# Nanobody changes against a Listeria phage head closure protein

Target, the phage head closure protein from Listeria (possibly a single domain of it): MNWNDEVTLVSEKLVTDEIGNQIPQSTEIKILCEKKNVTRQEFYEASTSGFKPSLVLNIHGYEYGNQTKLIFENKRYVIIRTYSIDSERLELTCERDLGER

Starting nanobody (VHH), with both chains numbered sequentially: QVQLQESGGGLVQAGGSLRLSCAASGSSSVQMWYDWDRQAPGKQRELVATISDEGQTEYADSVKGRFTISRDNAKNTVYLQMNSLKPEDTAVYYCNAFAEADDGTFTEYWGQGTQVTVSS

The predicted pose of the binder on its target:
């Protein structure tokens, strides 16, 4: 197991300011991970649900706090699936986060 | 394996324009995403622009309105049109693509980079 990469898990929530504007607030946790290629089966299965996965990461499951977004290699992703490989490892399947901007 | 080759870099005066190209060669596969990244001396590599297979684009705030990413799928090529160039745009520009590899998985491929230098 080659835990040689870093990923930043991102929690974002909207908070309301004093005049009612929604302002994003984020917290970040940097952890080690292992990058995996996206399998052909996974890519095409996700496509039938409208997703286009481009990143698969293994992380230590105890480090995951149900974040929905991450930054890997200075690019933003949305976590579209989590899967417990075993008692230690959690697989995150991610697609690029292009948002509406 | 897919190989990426950037071209079109060079020296240009501030306010000028350049068009970068990145040609993909190797196995015939669908390129799902192209990115242009850049890295200036002493700085971290940063995303400049991205384009999806459906034409959805995103730009770094520092280049919005000045740079345009486009792709020509028939030529397996992505372009970066850079207008109104500034000295702070000086960097090595890298293209990167997400595509199917020979083993049937999907992964990222990286080019060697092309130097862009903007003089004042």
């Amino acid at each position: 197991m080659n835990w040689n990469d870093e990923v930043t898990l991102v929690s974002e929530k909207l908070v309301t300011d004093e005049i009612g504007n929604q302002i994003p607030q984020s917290t970040e946790i940097k952890i080690l991970c292992e990058k995996k290629n996206v399998t052909r089966q996974e890519f095409y299965e996700a496509s039938t649900s409208g997703f286009k996965p481009s990143l698969v990461l293994n992380i230590h499951g105890y480090e995951y706090g149900n974040q929905t977004k991450l930054i890997f290699e200075n690019k933003r992703y949305v976590i579209i699936r989590t899967y417990s490989i075993d008692s230690e490892r959690l697989e995150l399947t991610c697609e690029r986060d292009l948002g509406e901007r | 394996q897919v190989q990426l080759q950037e071209s079109g870099g060079g020296l240009v005066q501030a306010g000028g324009s350049l068009r970068l190209s990145c040609a993909a060669s190797g196995s015939s596969s669908v390129q799902m995403w192209y990115d242009w990244d850049r890295q200036a001396p002493g700085k971290q590599r940063e995303l400049v622009a991205t384009i999806s297979d459906e034409g959805q684009t995103e730009y770094a705030d520092s280049v919005k309105g000045r740079f345009t990413i486009s792709r020509d799928n028939a030529k397996n090529t992505v372009y970066l049109q850079m207008n109104s160039l500034k000295p702070e745009d000086t960097a090595v520009y890298y293209c990167n693509a997400f595509a199917e590899a020979d083993d049937g998985t999907f992964t990222e491929y990286w080019g060697q980079g092309t130097q862009v230098t903007v003089s004042s």

All structures and outcomes described here are computed predictions, not measurements, and real binding may differ.

## D53F

The first candidate replaces binder D53, a CDR2 residue that forms a salt bridge with target K52. Predicted affinity stays level with the parent, the starting design. The pose shifts and F53 rests against target F43, while binder M32 loses F43 and binder D35 loses its salt bridges. New contacts elsewhere may offset these losses. The parent is retained.

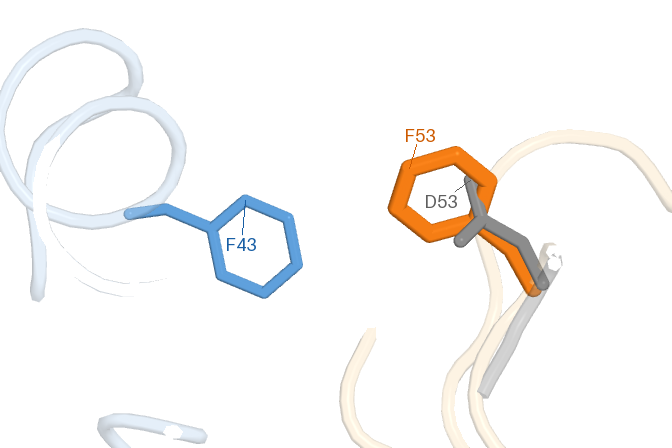
D53F beside target F43, with the old binder superposed on the new pose, the old side chain gray, the new one orange and the target blue. Throughout, dashed lines are the polar contacts of just the one model drawn; a bond that most other predictions lack is treated as absent in the text.

## W33Y

Binder W33, in CDR1, lies against target R96. If W33Y is made, binding is likely to be comparable. Y33 keeps R96 and adds target S54, while binder F106 loses target Y44. The two aromatic side chains appear to serve about equally, and the parent stands.

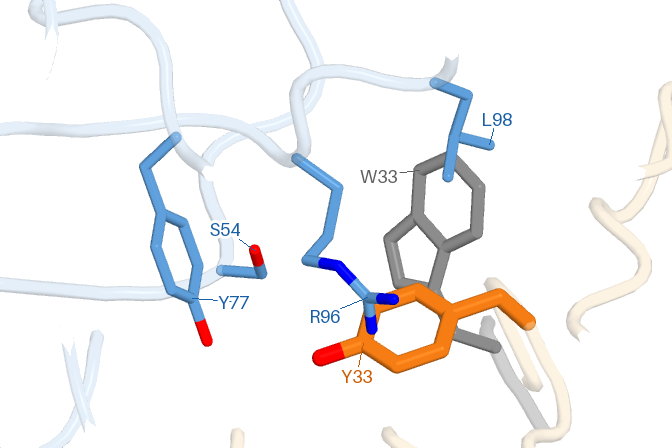
W33Y with target S54, Y77, R96 and L98.

## W33R

This candidate exchanges the same tryptophan, which rests on target R96, for arginine. Its predicted binding far surpasses that of the parent. R33 only grazes target K52, P53 and S54, but the pose shifts. In the binder framework, D37 forms a salt bridge with target R96, L47 settles against R96, and Q39 hydrogen-bonds to target N74. The binder's D35 and D53 lose salt bridges to target K75 and K52, and its R45 loses a hydrogen bond to N74.

The gain probably comes from this reseating, since the arginine's own contacts are light. W33R becomes the parent.

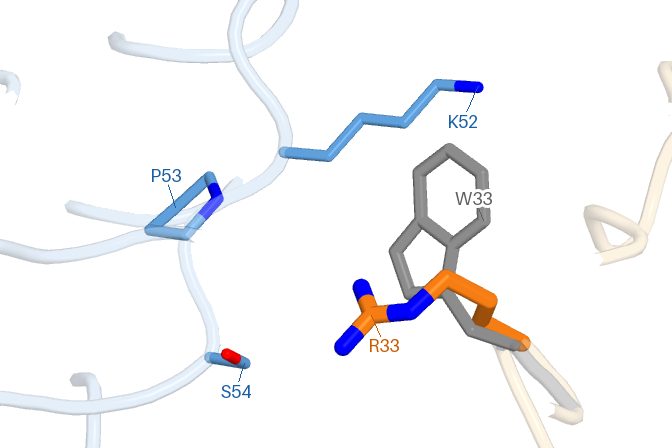
W33R with target K52, P53 and S54, the old binder overlaid on the new pose.

## N96L

Binder N96, at the base of CDR3, makes only marginal contact with target R96. The predicted outlook for N96L is neutral. The leucine meets target K75, but nonpolar contact with a flexible lysine seems to add little. The change is not kept.

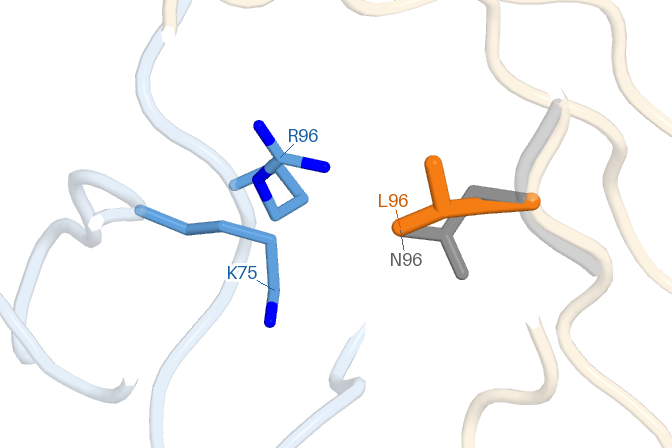
N96L with target K75 and R96.

## R33V

Valine here replaces binder R33, which brushes target K52, P53 and S54. Predicted affinity falls sharply. V33 scarcely reaches target R96, and the pose shifts again. The framework contacts gained with arginine disappear, while starting contacts return, including the salt bridge from binder D35 to target K75.

Valine, like tryptophan and tyrosine, sits by R96, which suggests that the long, polar arginine is what supports the preferred pose. The parent keeps R33.

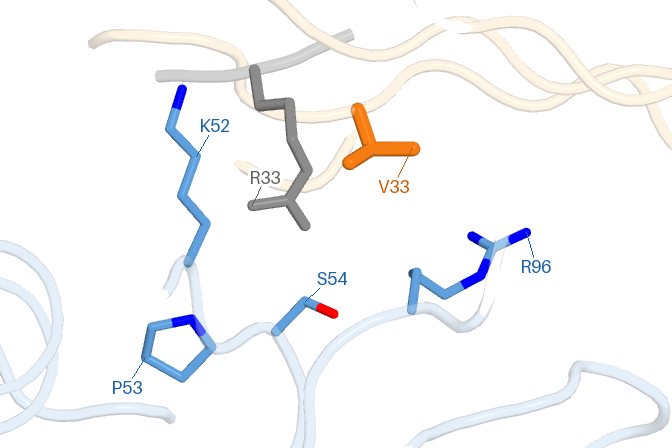
R33V with target K52, P53, S54 and R96.

## E58D

Binder E58, in CDR2, rests against L98 in a target loop. If it is shortened to aspartate, binding is expected to be similar. D58 keeps L98 and forms a salt bridge with target R101. Either acid seems to suit this site, and the parent is unchanged.

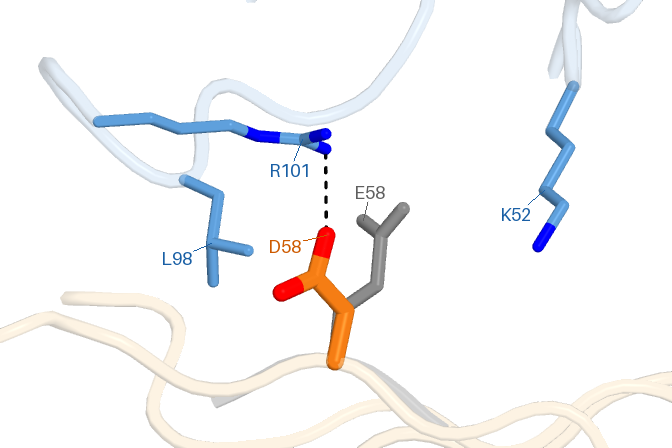
E58D with target K52, L98 and R101.

## G104S

Binder G104, in CDR3, lies at the fringe of target R40. Modelled binding by the G104S variant resembles that of the parent. Serine touches R40 just as lightly, and binder E58 loses its contact with target L98. The position probably tolerates a small side chain because it is peripheral. G104 stays.

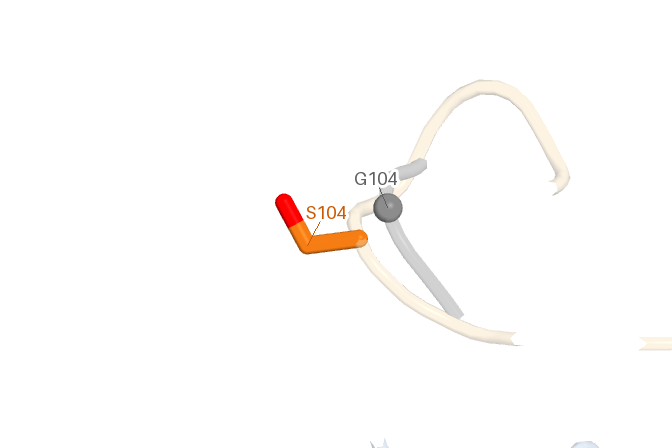
G104S, with no target residue near enough to be drawn.

## E58L

This change puts a nonpolar side chain in place of binder E58, which contacts target L98. The predicted binding outlook is negative. L58 still meets L98, but binder F98 loses target P53, and binder E108 leaves target S54 and approaches the like-charged target E73.

Because aspartate is tolerated, the missing negative charge near target R101 is a plausible cause, although the more distant changes may contribute. The candidate is dropped.

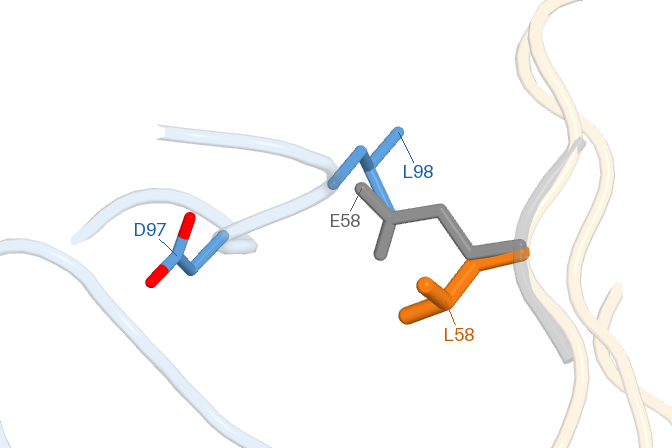
E58L with target D97 and L98, the old binder superposed on the new pose.

## E100G

Binder E100, in CDR3, forms a salt bridge with R40 on a target helix. Predicted affinity for E100G is essentially flat. Glycine makes no stable contact with the target, so the bridge appears dispensable, perhaps because water competes for both charges. The parent is retained.

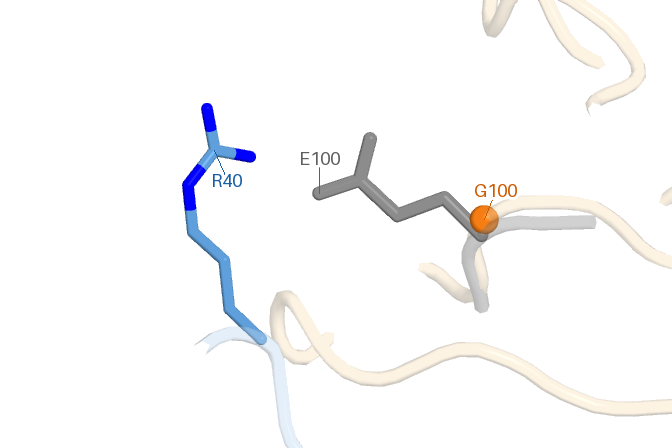
E100G with target R40.

## T105L

Binder T105, in CDR3, both hydrogen-bonds to and rests on N37 in a target loop. With T105L, binding is likely to be poorer. Leucine lies against target N37 and T39 but cannot supply the hydroxyl's hydrogen bond. Neither this packing nor a new salt bridge from binder E108 to target K75 compensates, which suggests that this polar loop prefers a polar partner. T105 stays.

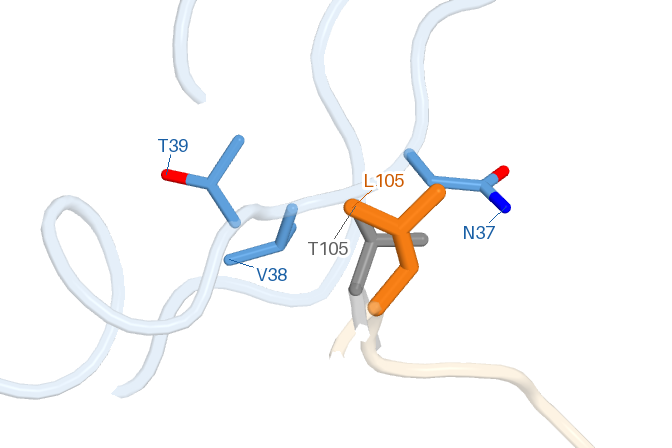
T105L with target N37, V38 and T39.

## M32F

Binder M32, in CDR1, leans on the ring of F43 in the target helix. The M32F variant roughly matches the parent in predicted binding. F32 contacts the same ring, so a large hydrophobic side chain seems sufficient, with no extra benefit from aromaticity. The change is not carried forward.

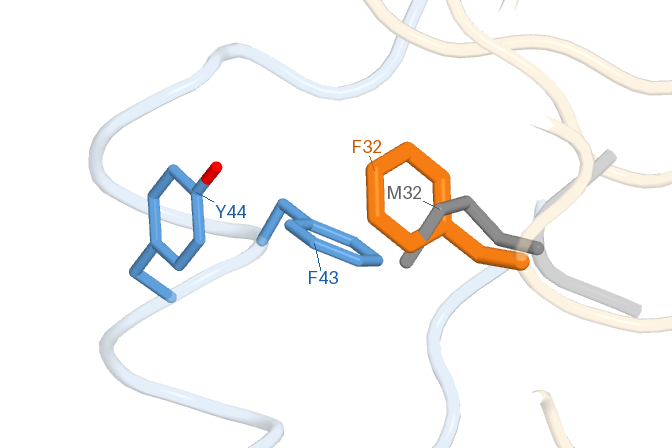
M32F with target F43 and Y44.

## D103F

Binder D103, in CDR3, makes only glancing contact with target N37. The computed outlook for D103F is neutral. The phenylalanine finds no lasting partner. Binder G104 gains a backbone hydrogen bond with target R40, while the binder's F98, F106 and T107 lose contacts with target P53, F43 and N37, respectively. The contacts do not clearly explain why these losses cost so little. The parent stands.

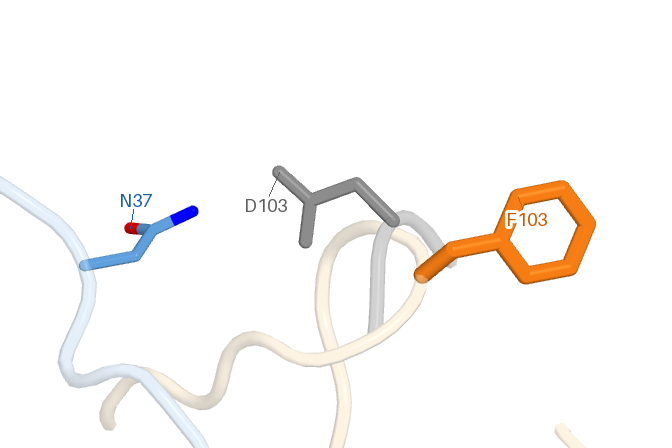
D103F with target N37.

## E108Q

Binder E108, in CDR3, rests on target S54 and hydrogen-bonds to both S54 and Y77, which lie in strands. Predicted affinity rises with E108Q. Glutamine keeps the packing and the bond to Y77, and it hydrogen-bonds to the S54 backbone.

An amide can donate as well as accept hydrogen bonds, and it costs less to bury than a carboxylate, which may explain its advantage beside these uncharged partners. The gain comes despite binder R45 moving near the like-charged target K75. This candidate, W33R/E108Q, becomes the parent.

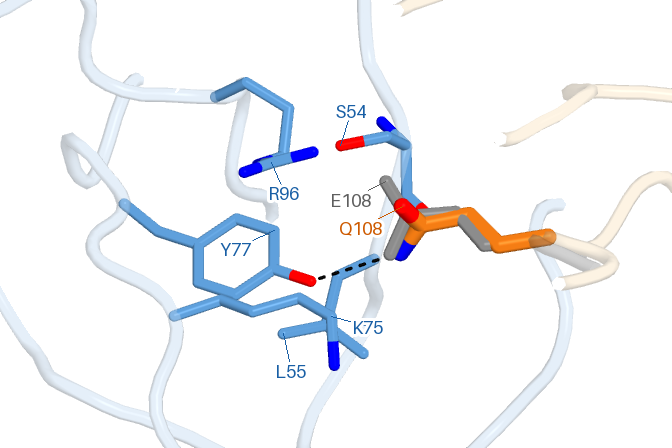
E108Q with target S54, L55, K75, Y77 and R96.

## E58K

In this parent, binder E58 contacts target L98 and forms a salt bridge with target R101. If its charge is reversed by E58K, binding is expected to be weaker. Lysine loses the bridge and hardly reaches L98. Together with the aspartate and leucine results, this points to a preference for an acid opposite R101. E58 is retained.

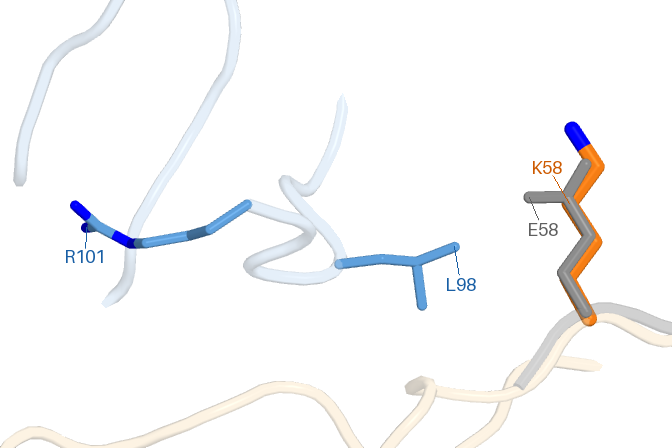
E58K with target L98 and R101.

## F98W

Binder F98, in CDR3, sits among target V38, F43, P53 and S54. Predicted binding by the F98W variant trails far behind that of the parent. The model cannot place this candidate on the target with confidence, so no new contacts can be assigned. The larger ring may overfill a site that phenylalanine fits closely. The change is rejected.

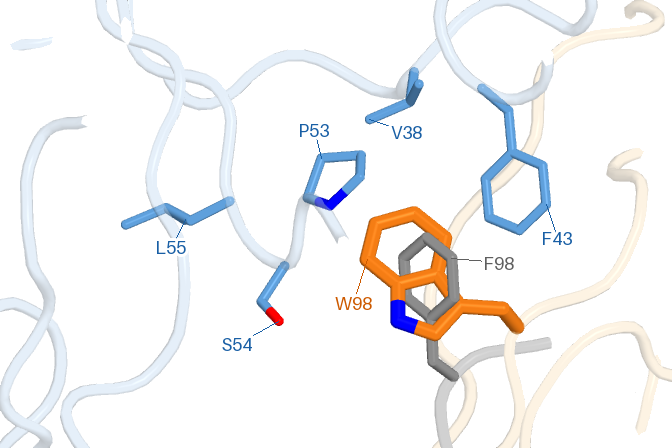
F98W with target V38, F43, P53, S54 and L55.

## M32G

This candidate removes the side chain of binder M32, which rests on target F43. The predicted outlook is strongly negative. G32 has no stable target contact. Since phenylalanine is tolerated here, the likely cause is lost hydrophobic cover over F43, although glycine may also loosen CDR1. M32 stays.

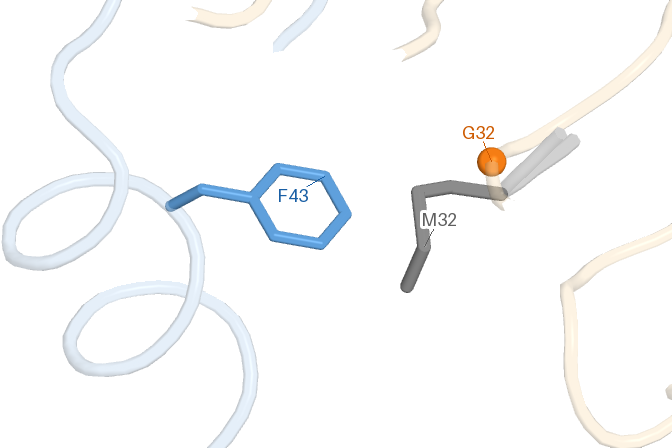
M32G with target F43.

## F106M

Binder F106, in CDR3, lies against target R40 and F43, and its backbone hydrogen-bonds to that of target V38. Predicted affinity drops steeply with F106M. Methionine keeps the backbone bond and F43 but loses R40. Binder F98 also loses target P53, and binder R45 moves away from target K75.

A flat, rigid ring probably spans the R40 and F43 surface better than a flexible chain, and may help hold CDR3 in place. The parent is retained.

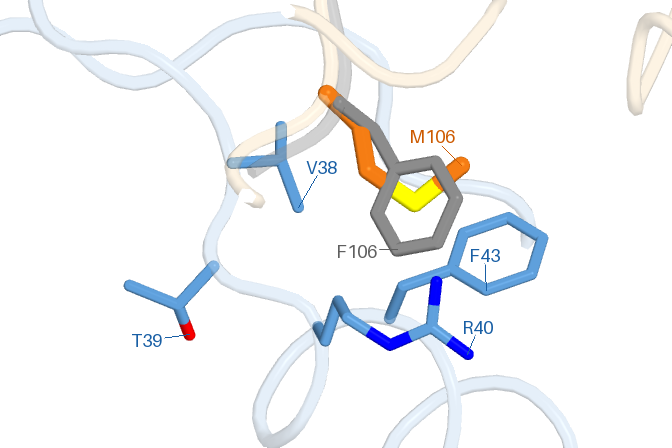
F106M with target V38, T39, R40 and F43.

## Final design

The best design overall is W33R/E108Q. It is predicted to bind far better than the starting nanobody, and its modelled interface carries moderate confidence.

Final sequence: QVQLQESGGGLVQAGGSLRLSCAASGSSSVQMRYDWDRQAPGKQRELVATISDEGQTEYADSVKGRFTISRDNAKNTVYLQMNSLKPEDTAVYYCNAFAEADDGTFTQYWGQGTQVTVSS

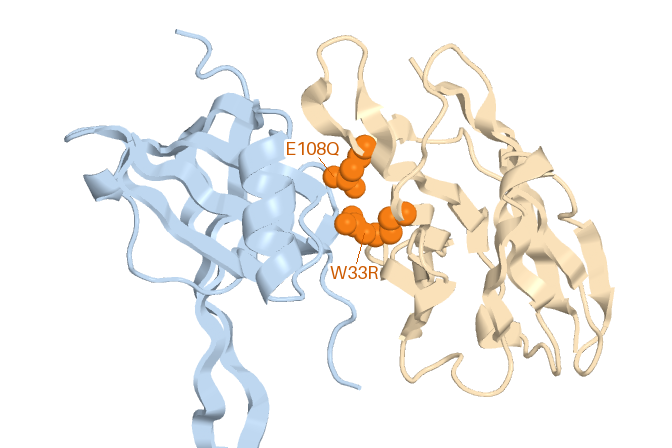
The final complex, with the target pale blue, the binder pale orange and the side chains that differ from the start as orange spheres.

## What the predictions favor against this target

The predictions favor a hydrophobic cluster around target F43, formed by binder positions 32, 98 and 106. Position 32 takes methionine or phenylalanine, and phenylalanine is the preferred residue tested at both 98 and 106. Glycine at 32, tryptophan at 98 and methionine at 106 each carry a large predicted penalty.

Arginine is favored at binder position 33 over tryptophan, tyrosine and valine. In the final model it lies against target K52 and hydrogen-bonds to the P53 backbone. The accompanying pose places binder D35, D37 and L47 against target R96, although those binder positions are not tested individually.

Around this core, the predictions favor matched polar groups: glutamine at binder 108 for target S54 and Y77, threonine at 105 for target N37, and an acid at 58 for target R101. Leucine at 58 or 105 and lysine at 58 are changes to avoid. Those tried at binder 53, 96, 100, 103 and 104 make little predicted difference, so an added hydrophobic contact or an existing salt bridge is not necessarily valuable in itself.